Antibody Fv mutants against the EqxS carrier domain

The target was the carrier domain of equisetin synthetase EqxS from Fusarium heterosporum: EILTPSEQRLSELWRRVLPLDPGTLTHESDFFLIGGNSILLVKLQTLLRQVSWTAPKLVTLMGSSTLGAMAGVLEDCG

The starting Fv, numbered sequentially along each chain, was: VH: EVTLKESGPALVKPTQTLTLTCTFSGFSLSSYIIGVGWIRQPPGKALEWLANIAFDDGKVYNPSLKNRLTISKDTSKNQVVLTMTNMDPVDTATYYCARSYFLSIDVWGQGTMVTVSS VL: DIQMTQSPSSLSASVGDRVTITCLASEDIADFLAWYQQKPGKAPKLLIYAADVLESGVPSRFSGSGSGTDYTLTISSLQPEDFATYYCQQLYSNDYTFGGGTKVEIK

This is the structural model for those sequences.
Amino acid sequence: EILTPSEQRLSELWRRVLPLDPGTLTHESDFFLIGGNSILLVKLQTLLRQVSWTAPKLVTLMGSSTLGAMAGVLEDCG
Amino acid sequence: EVTLKESGPALVKPTQTLTLTCTFSGFSLSSYIIGVGWIRQPPGKALEWLANIAFDDGKVYNPSLKNRLTISKDTSKNQVVLTMTNMDPVDTATYYCARSYFLSIDVWGQGTMVTVSS
Amino acid sequence: DIQMTQSPSSLSASVGDRVTITCLASEDIADFLAWYQQKPGKAPKLLIYAADVLESGVPSRFSGSGSGTDYTLTISSLQPEDFATYYCQQLYSNDYTFGGGTKVEIK
């Protein structure tokens, strides 16, 4: 499956945060189903803020927990 | 098509303040992963990152130049403005406006040469 | 503040040669590194992001590798159009520092 440019980049951040290699990621991969949790989501939010100057609120990231949905929130802040 | 274009003076005297405007089109500053920023390059020298601004007014500056730089935006005009105080001949450079896109600087303006001399 | 040390500062090579350019970060940058090509009189062009992911439209003779603090750009078979200066940039911390550049000259 071909990831969009933003999904590809976000997947690199996910790999940095997740404790084990998640293998092949798809649009439907869910952060919480592949080993993520709320503590790791805070780490992801911190990393996003570090590499992109700003990040969505934690509740927004929680509500958009698939790779595709999370990338969509990052691309569209409205 | 995404474009960015720099405008401002070609010549500035030492101690003066430089103001550069970047006018962009083909995208909006409305994303967590898109920013607009400035990079400069003295003639024959390496690139030096200066500053970047995000849609929510998140700003970051080169630490060695932080005292001299201010970045701001006017989203209604699709413009980003860089101000640099106390210019010196060593600040002579081509100044680029560029779009940052998640882990990269993917689109660059053509650059504008600013010469600082009496 | 993350310092990026790029080497060599310049090199000359023949068409068809394998060219390797290195970039050393002063601390771990977690593969958040980009490579740019700049031809004389032009703005830089993105080649590689995230250390090893090719930007769309970039020829496959370009590749990136490395991790942690040590990163490499390789051109597997140098072409005449590859005459340019190449820069690395870390995008891990908010200071976004560039390497000093490597000028590649074609004999």

Every structure and binding outcome here came from computation, not experiment.

The first mutant combined VH p.Ser31Asn and p.Phe102Tyr. The serine had hydrogen-bonded to the backbone of target Leu74 and Glu75, and the phenylalanine had lain among target Arg9, Leu10, Leu13, Leu48 and Leu74. Predicted affinity decreased sharply, and no reliable pose emerged. A hydroxyl among leucines may have been costly. As after every loss, the parent sequence, the best so far, was retained.

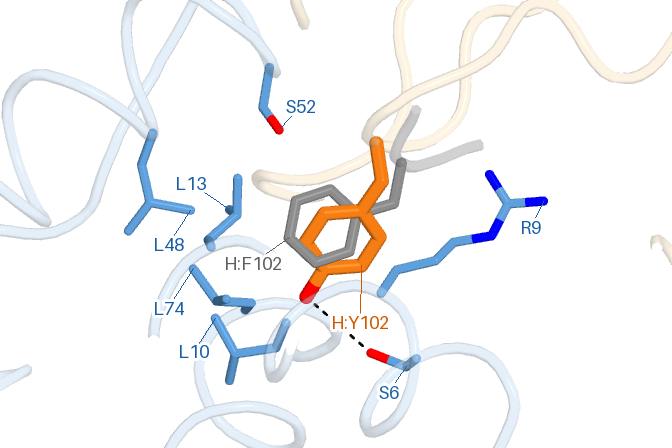
VH p.Phe102Tyr near target Arg9, Leu10, Leu13 and Leu74, with the old side chain gray, the new one orange and target residues blue. Here and below, any dashes link polar atoms that lie close in one sampled model; the text goes by what most predictions agree on, which may be fewer bonds.

VH p.Ser31Trp and p.Asp56Leu replaced the same serine and an aspartate hydrogen-bonded to target Thr54. The calculation strongly disfavored the pair. The complex could not be modelled confidently, perhaps because bulky hydrophobic groups had replaced two polar contacts.

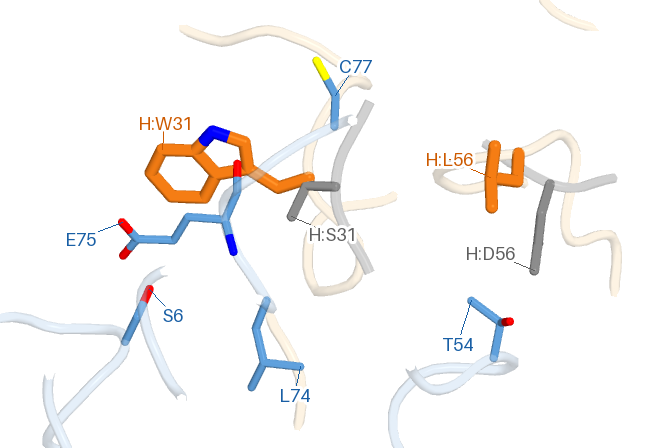
VH p.Ser31Trp and p.Asp56Leu near target Thr54, Leu74 and Glu75.

VH p.Ser30Lys and p.Ile33Arg changed a serine whose backbone bonded to target Cys77 and an isoleucine resting against target Leu74 and Glu75. A large predicted loss followed, with no dependable pose. Long cationic side chains may have fitted poorly here.

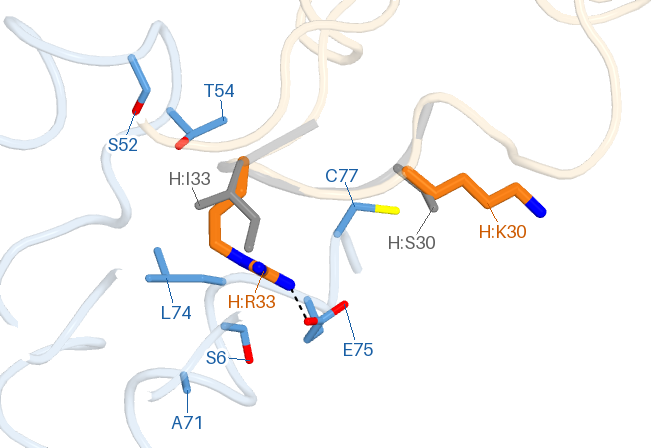
VH p.Ser30Lys and p.Ile33Arg near target Leu74, Glu75 and Cys77.

VH p.Ala54Val and p.Phe55Tyr altered CDR-H2 residues touching target Thr54 and Cys77, respectively. Predicted affinity increased, and both mutations entered the parent sequence. The valine additionally reached target Trp53, and the tyrosine target Thr54. Fuller packing against this loop probably helped, though neither mutation was tested alone.

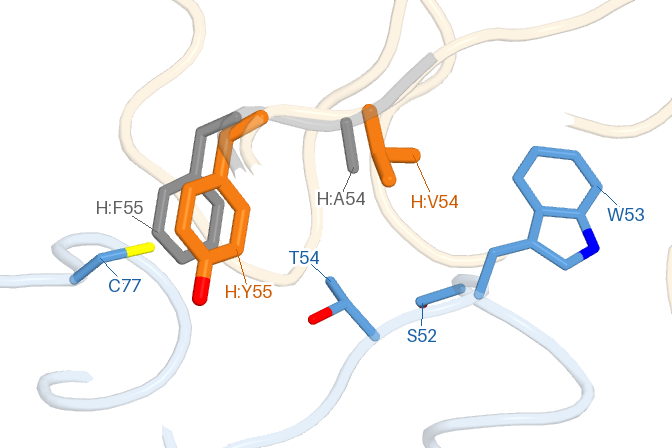
VH p.Ala54Val and p.Phe55Tyr near target Trp53, Thr54 and Cys77.

VH p.Phe102Tyr, facing the target's leucine cluster, was next paired with VL p.Ala50Val, against target Glu12. This mutant was expected to reduce affinity greatly. The valine kept its contact, while the tyrosine hydrogen-bonded to target Ser6 and left Leu48. That bond may not have repaid the cost of fitting a larger, more polar side chain.

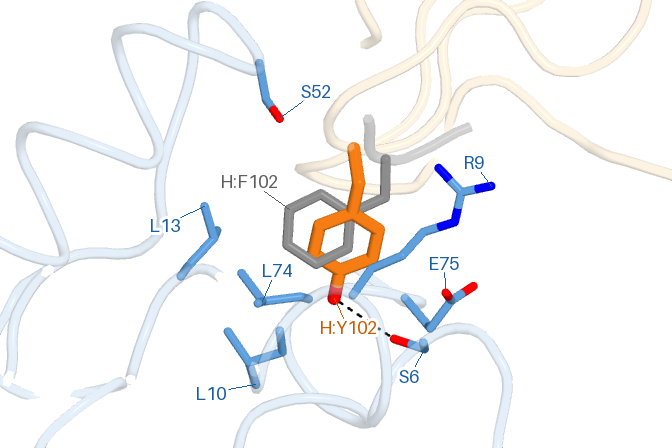
VH p.Phe102Tyr near target Ser6, Arg9, Leu10 and Leu13.

VH p.Ser30Gly and p.Asp56Thr changed the hydrogen-bond partners of target Cys77 and Thr54. The predicted loss was large. Both bonds survived, but VH Ser31 and Ile33 lost contacts with target Glu75, and VH Tyr55 with target Thr54. Glycine may have loosened CDR-H1.

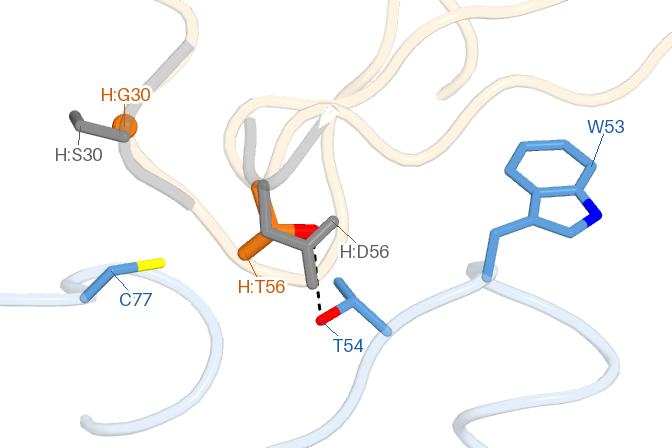
VH p.Ser30Gly and p.Asp56Thr near target Thr54 and Cys77.

VH p.Tyr55Pro and p.Ser104Gly replaced a ring lying against target Thr54 and Cys77 and a serine hydrogen-bonded to target Arg9. Predicted affinity decreased. The proline retained only target Cys77 and the glycine made no lasting contact, so either could have contributed.

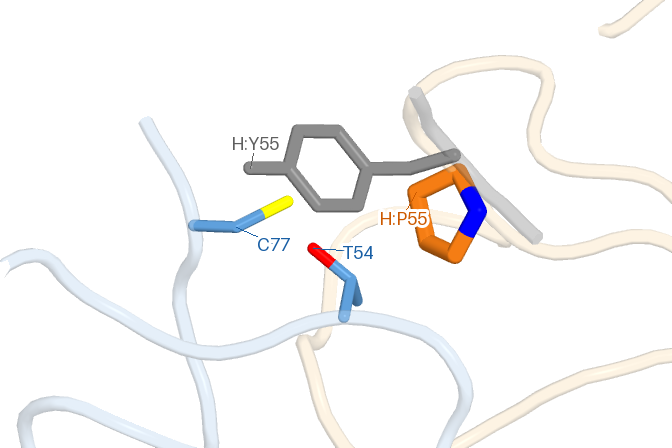
VH p.Tyr55Pro near target Thr54 and Cys77.

VH p.Tyr101Lys came with VL p.Asn94Tyr. The tyrosine had rested on target Pro5 and Arg9, whereas the asparagine had only grazed target Gln50 and Trp53. The mutant was heavily disfavored by the calculation and had no trustworthy pose. Repulsion between the lysine and target Arg9 was one possible cause.

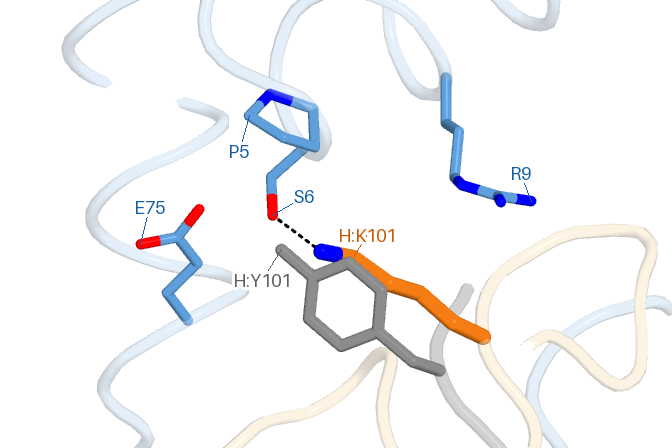
VH p.Tyr101Lys near target Pro5 and Arg9.

VH p.Tyr32Leu and VL p.Ala30Trp changed a tyrosine contacting target Thr54, Ala55, Pro56, Leu74 and Cys77, and an alanine against target Arg16. Predicted affinity decreased steeply. The tryptophan added a backbone hydrogen bond to target Arg16, but the leucine missed target Ala55 and Cys77, and CDR-H2 lost contacts with target Thr54. The tyrosine ring may have organized this patch.

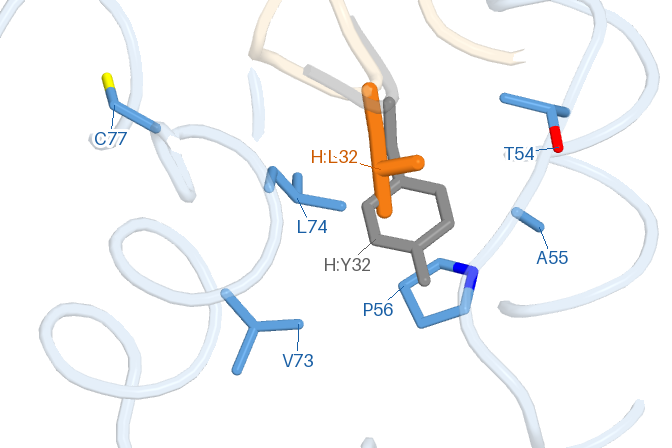
VH p.Tyr32Leu near target Thr54, Pro56 and Leu74.

VL p.Phe32Arg alone replaced a ring covering target Glu12, Leu13, Leu47 and Val51. The result was a large predicted loss. The arginine hydrogen-bonded to target Gln50 but kept only Leu47 of those partners, suggesting that this mostly hydrophobic surface needed nonpolar cover.

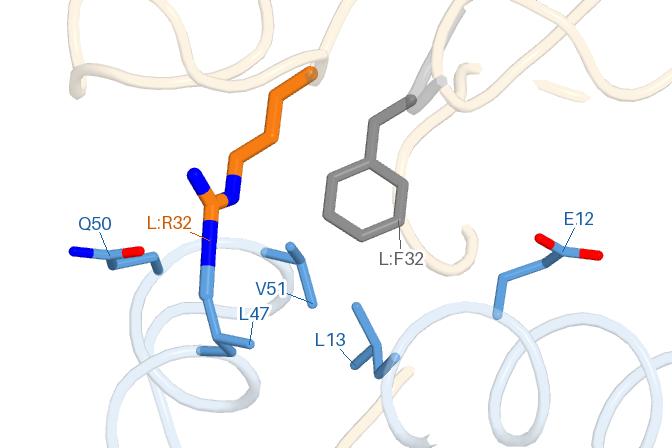
VL p.Phe32Arg near target Leu13, Leu47, Gln50 and Val51.

VL p.Phe32Val changed the same ring, alongside VH p.Ser30Thr at the backbone bond to target Cys77. The calculation strongly disfavored the combination. That bond persisted, but the valine reached only target Val51 and was probably too short to span the patch.

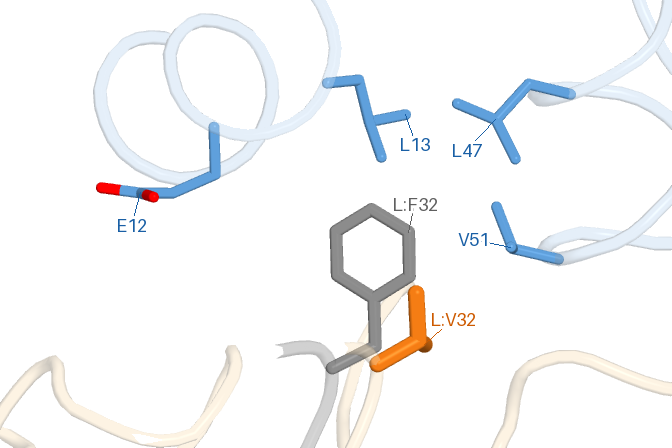
VL p.Phe32Val near target Leu13, Leu47 and Val51.

VH p.Tyr101Asn and VL p.Ala30Tyr altered the tyrosine on target Pro5 and Arg9 and the alanine on target Arg16. Together they were expected to reduce affinity severely. Without a reliable pose, lost packing at the first site and crowding at the second remained conjectures.

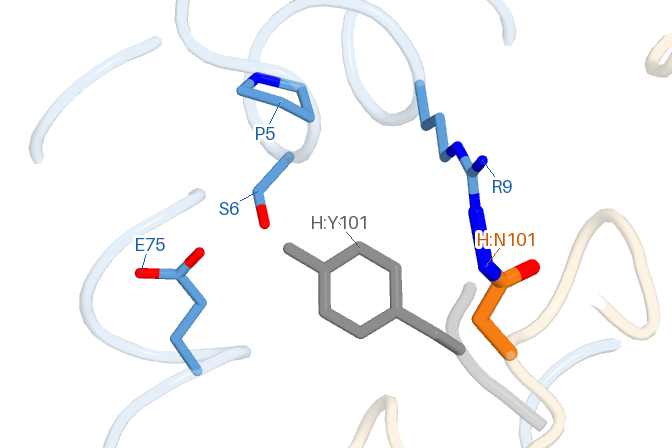
VH p.Tyr101Asn near target Pro5 and Arg9.

VH p.Asn52Ile and p.Ser104Tyr replaced an asparagine against target Trp53 and the serine bonded to target Arg9. Predicted affinity decreased greatly, and the Fv could not be placed with confidence. Either site may have lacked room for its new side chain.

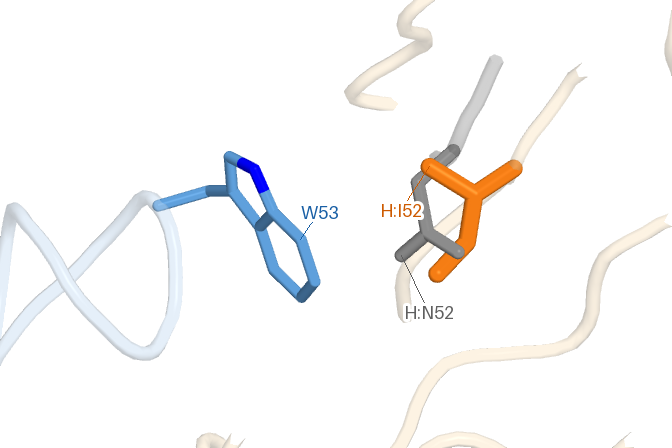
VH p.Asn52Ile beside target Trp53.

VH p.Tyr55Phe restored the original ring at a position touching target Thr54 and Cys77, while VH p.Gly58Ser changed a residue without persistent contacts. The calculation favored this mutant, which became the parent sequence. The phenylalanine kept both partners, and the serine merely brushed target Trp53 and Thr54. The tyrosine hydroxyl thus seemed dispensable, but the contacts did not explain the gain.

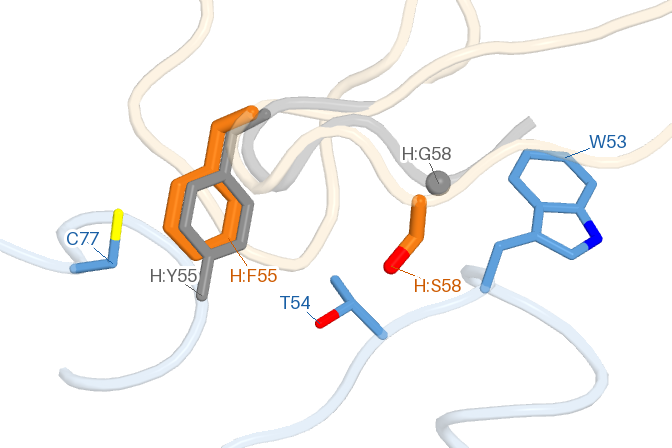
VH p.Tyr55Phe and p.Gly58Ser near target Trp53, Thr54 and Cys77.

VH p.Phe102Leu alone changed the ring between target Arg9 and the leucine cluster. It gave a predicted gain and joined the parent sequence. The new side chain kept target Arg9 and Leu13, gave up Leu10, Leu48 and Leu74, and reached Val51. New hydrogen bonds linked VH Tyr32 to target Ser52 and VH Tyr101 to target Ser6. A smaller hydrophobic residue may have let its neighbors settle, consistent with the losses in both mutants carrying the larger tyrosine.

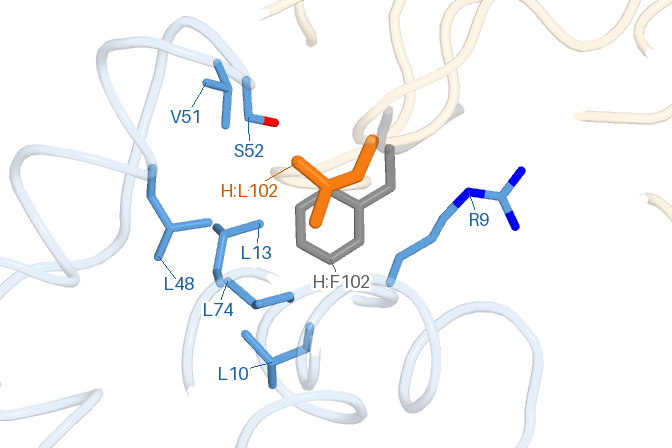
VH p.Phe102Leu near target Arg9, Leu13 and Val51.

VH p.Tyr101Gln was combined with VL p.Glu55Tyr. The old tyrosine had engaged target Pro5, Ser6 and Arg9, while the glutamate had scarcely reached that arginine. A large predicted loss resulted. The glutamine kept only packing against target Arg9, the new tyrosine remained peripheral, and VL Asp28 lost its salt bridge to target Arg16. Removing the VH ring was the likelier cause.

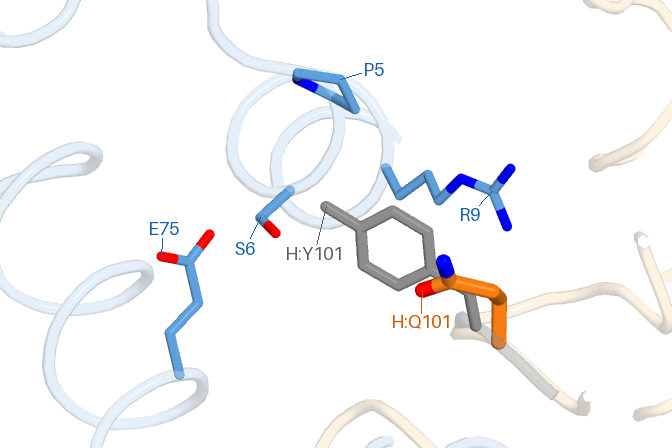
VH p.Tyr101Gln near target Pro5, Ser6 and Arg9.

VL p.Asp28Phe and p.Ser93Pro replaced the aspartate paired with target Arg16 and a serine against target Gln50. The mutant was strongly disfavored by the calculation, and its pose was uncertain. Removing the charge or constraining CDR-L3 could have been responsible.

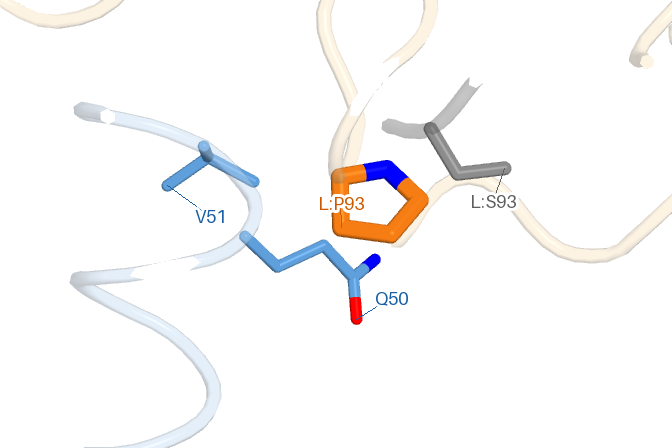
VL p.Ser93Pro, superimposed on the parent sequence's pose, near target Gln50 and Val51.

The best design carried VH p.Ala54Val, p.Gly58Ser and p.Phe102Leu, and was expected to enhance affinity greatly over the start: VH: EVTLKESGPALVKPTQTLTLTCTFSGFSLSSYIIGVGWIRQPPGKALEWLANIVFDDSKVYNPSLKNRLTISKDTSKNQVVLTMTNMDPVDTATYYCARSYLLSIDVWGQGTMVTVSS VL: DIQMTQSPSSLSASVGDRVTITCLASEDIADFLAWYQQKPGKAPKLLIYAADVLESGVPSRFSGSGSGTDYTLTISSLQPEDFATYYCQQLYSNDYTFGGGTKVEIK

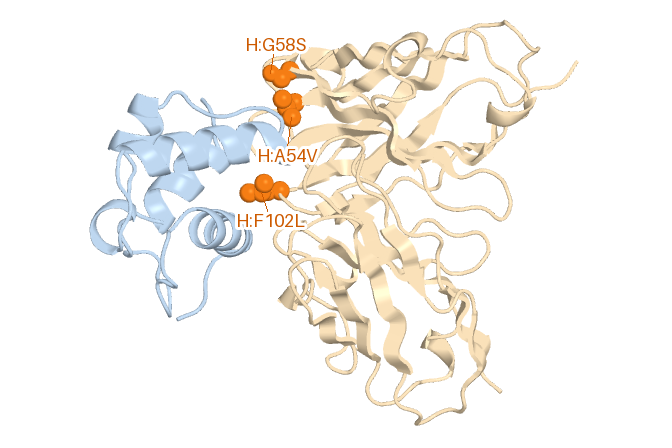
The final complex, with the target pale blue, the Fv pale orange and side chains differing from the start as orange spheres.

Overall, the predictions favored well-fitted hydrophobic residues over target Leu13 and Val51: leucine at VH 102 and a broad aromatic ring at VL 32. Single mutations supported both preferences. Paired mutations also pointed, less directly, to keeping VH Tyr101 against target Pro5 and Arg9, and VH Tyr32 against target Pro56 and Leu74. Beside target Trp53 and Thr54, the favored CDR-H2 combined VH Asn52, Val54, Phe55, Asp56 and Ser58.

Around this core, the models favored small hydrogen-bonding residues at VH 30, 31 and 104, and an acidic VL 28 opposite target Arg16. They argued against tyrosine at VH 102, charged or short side chains at VL 32, added positive charge in CDR-H1 or beside target Arg9, and bulky replacements for the small polar contacts, although most of these were tested only in pairs.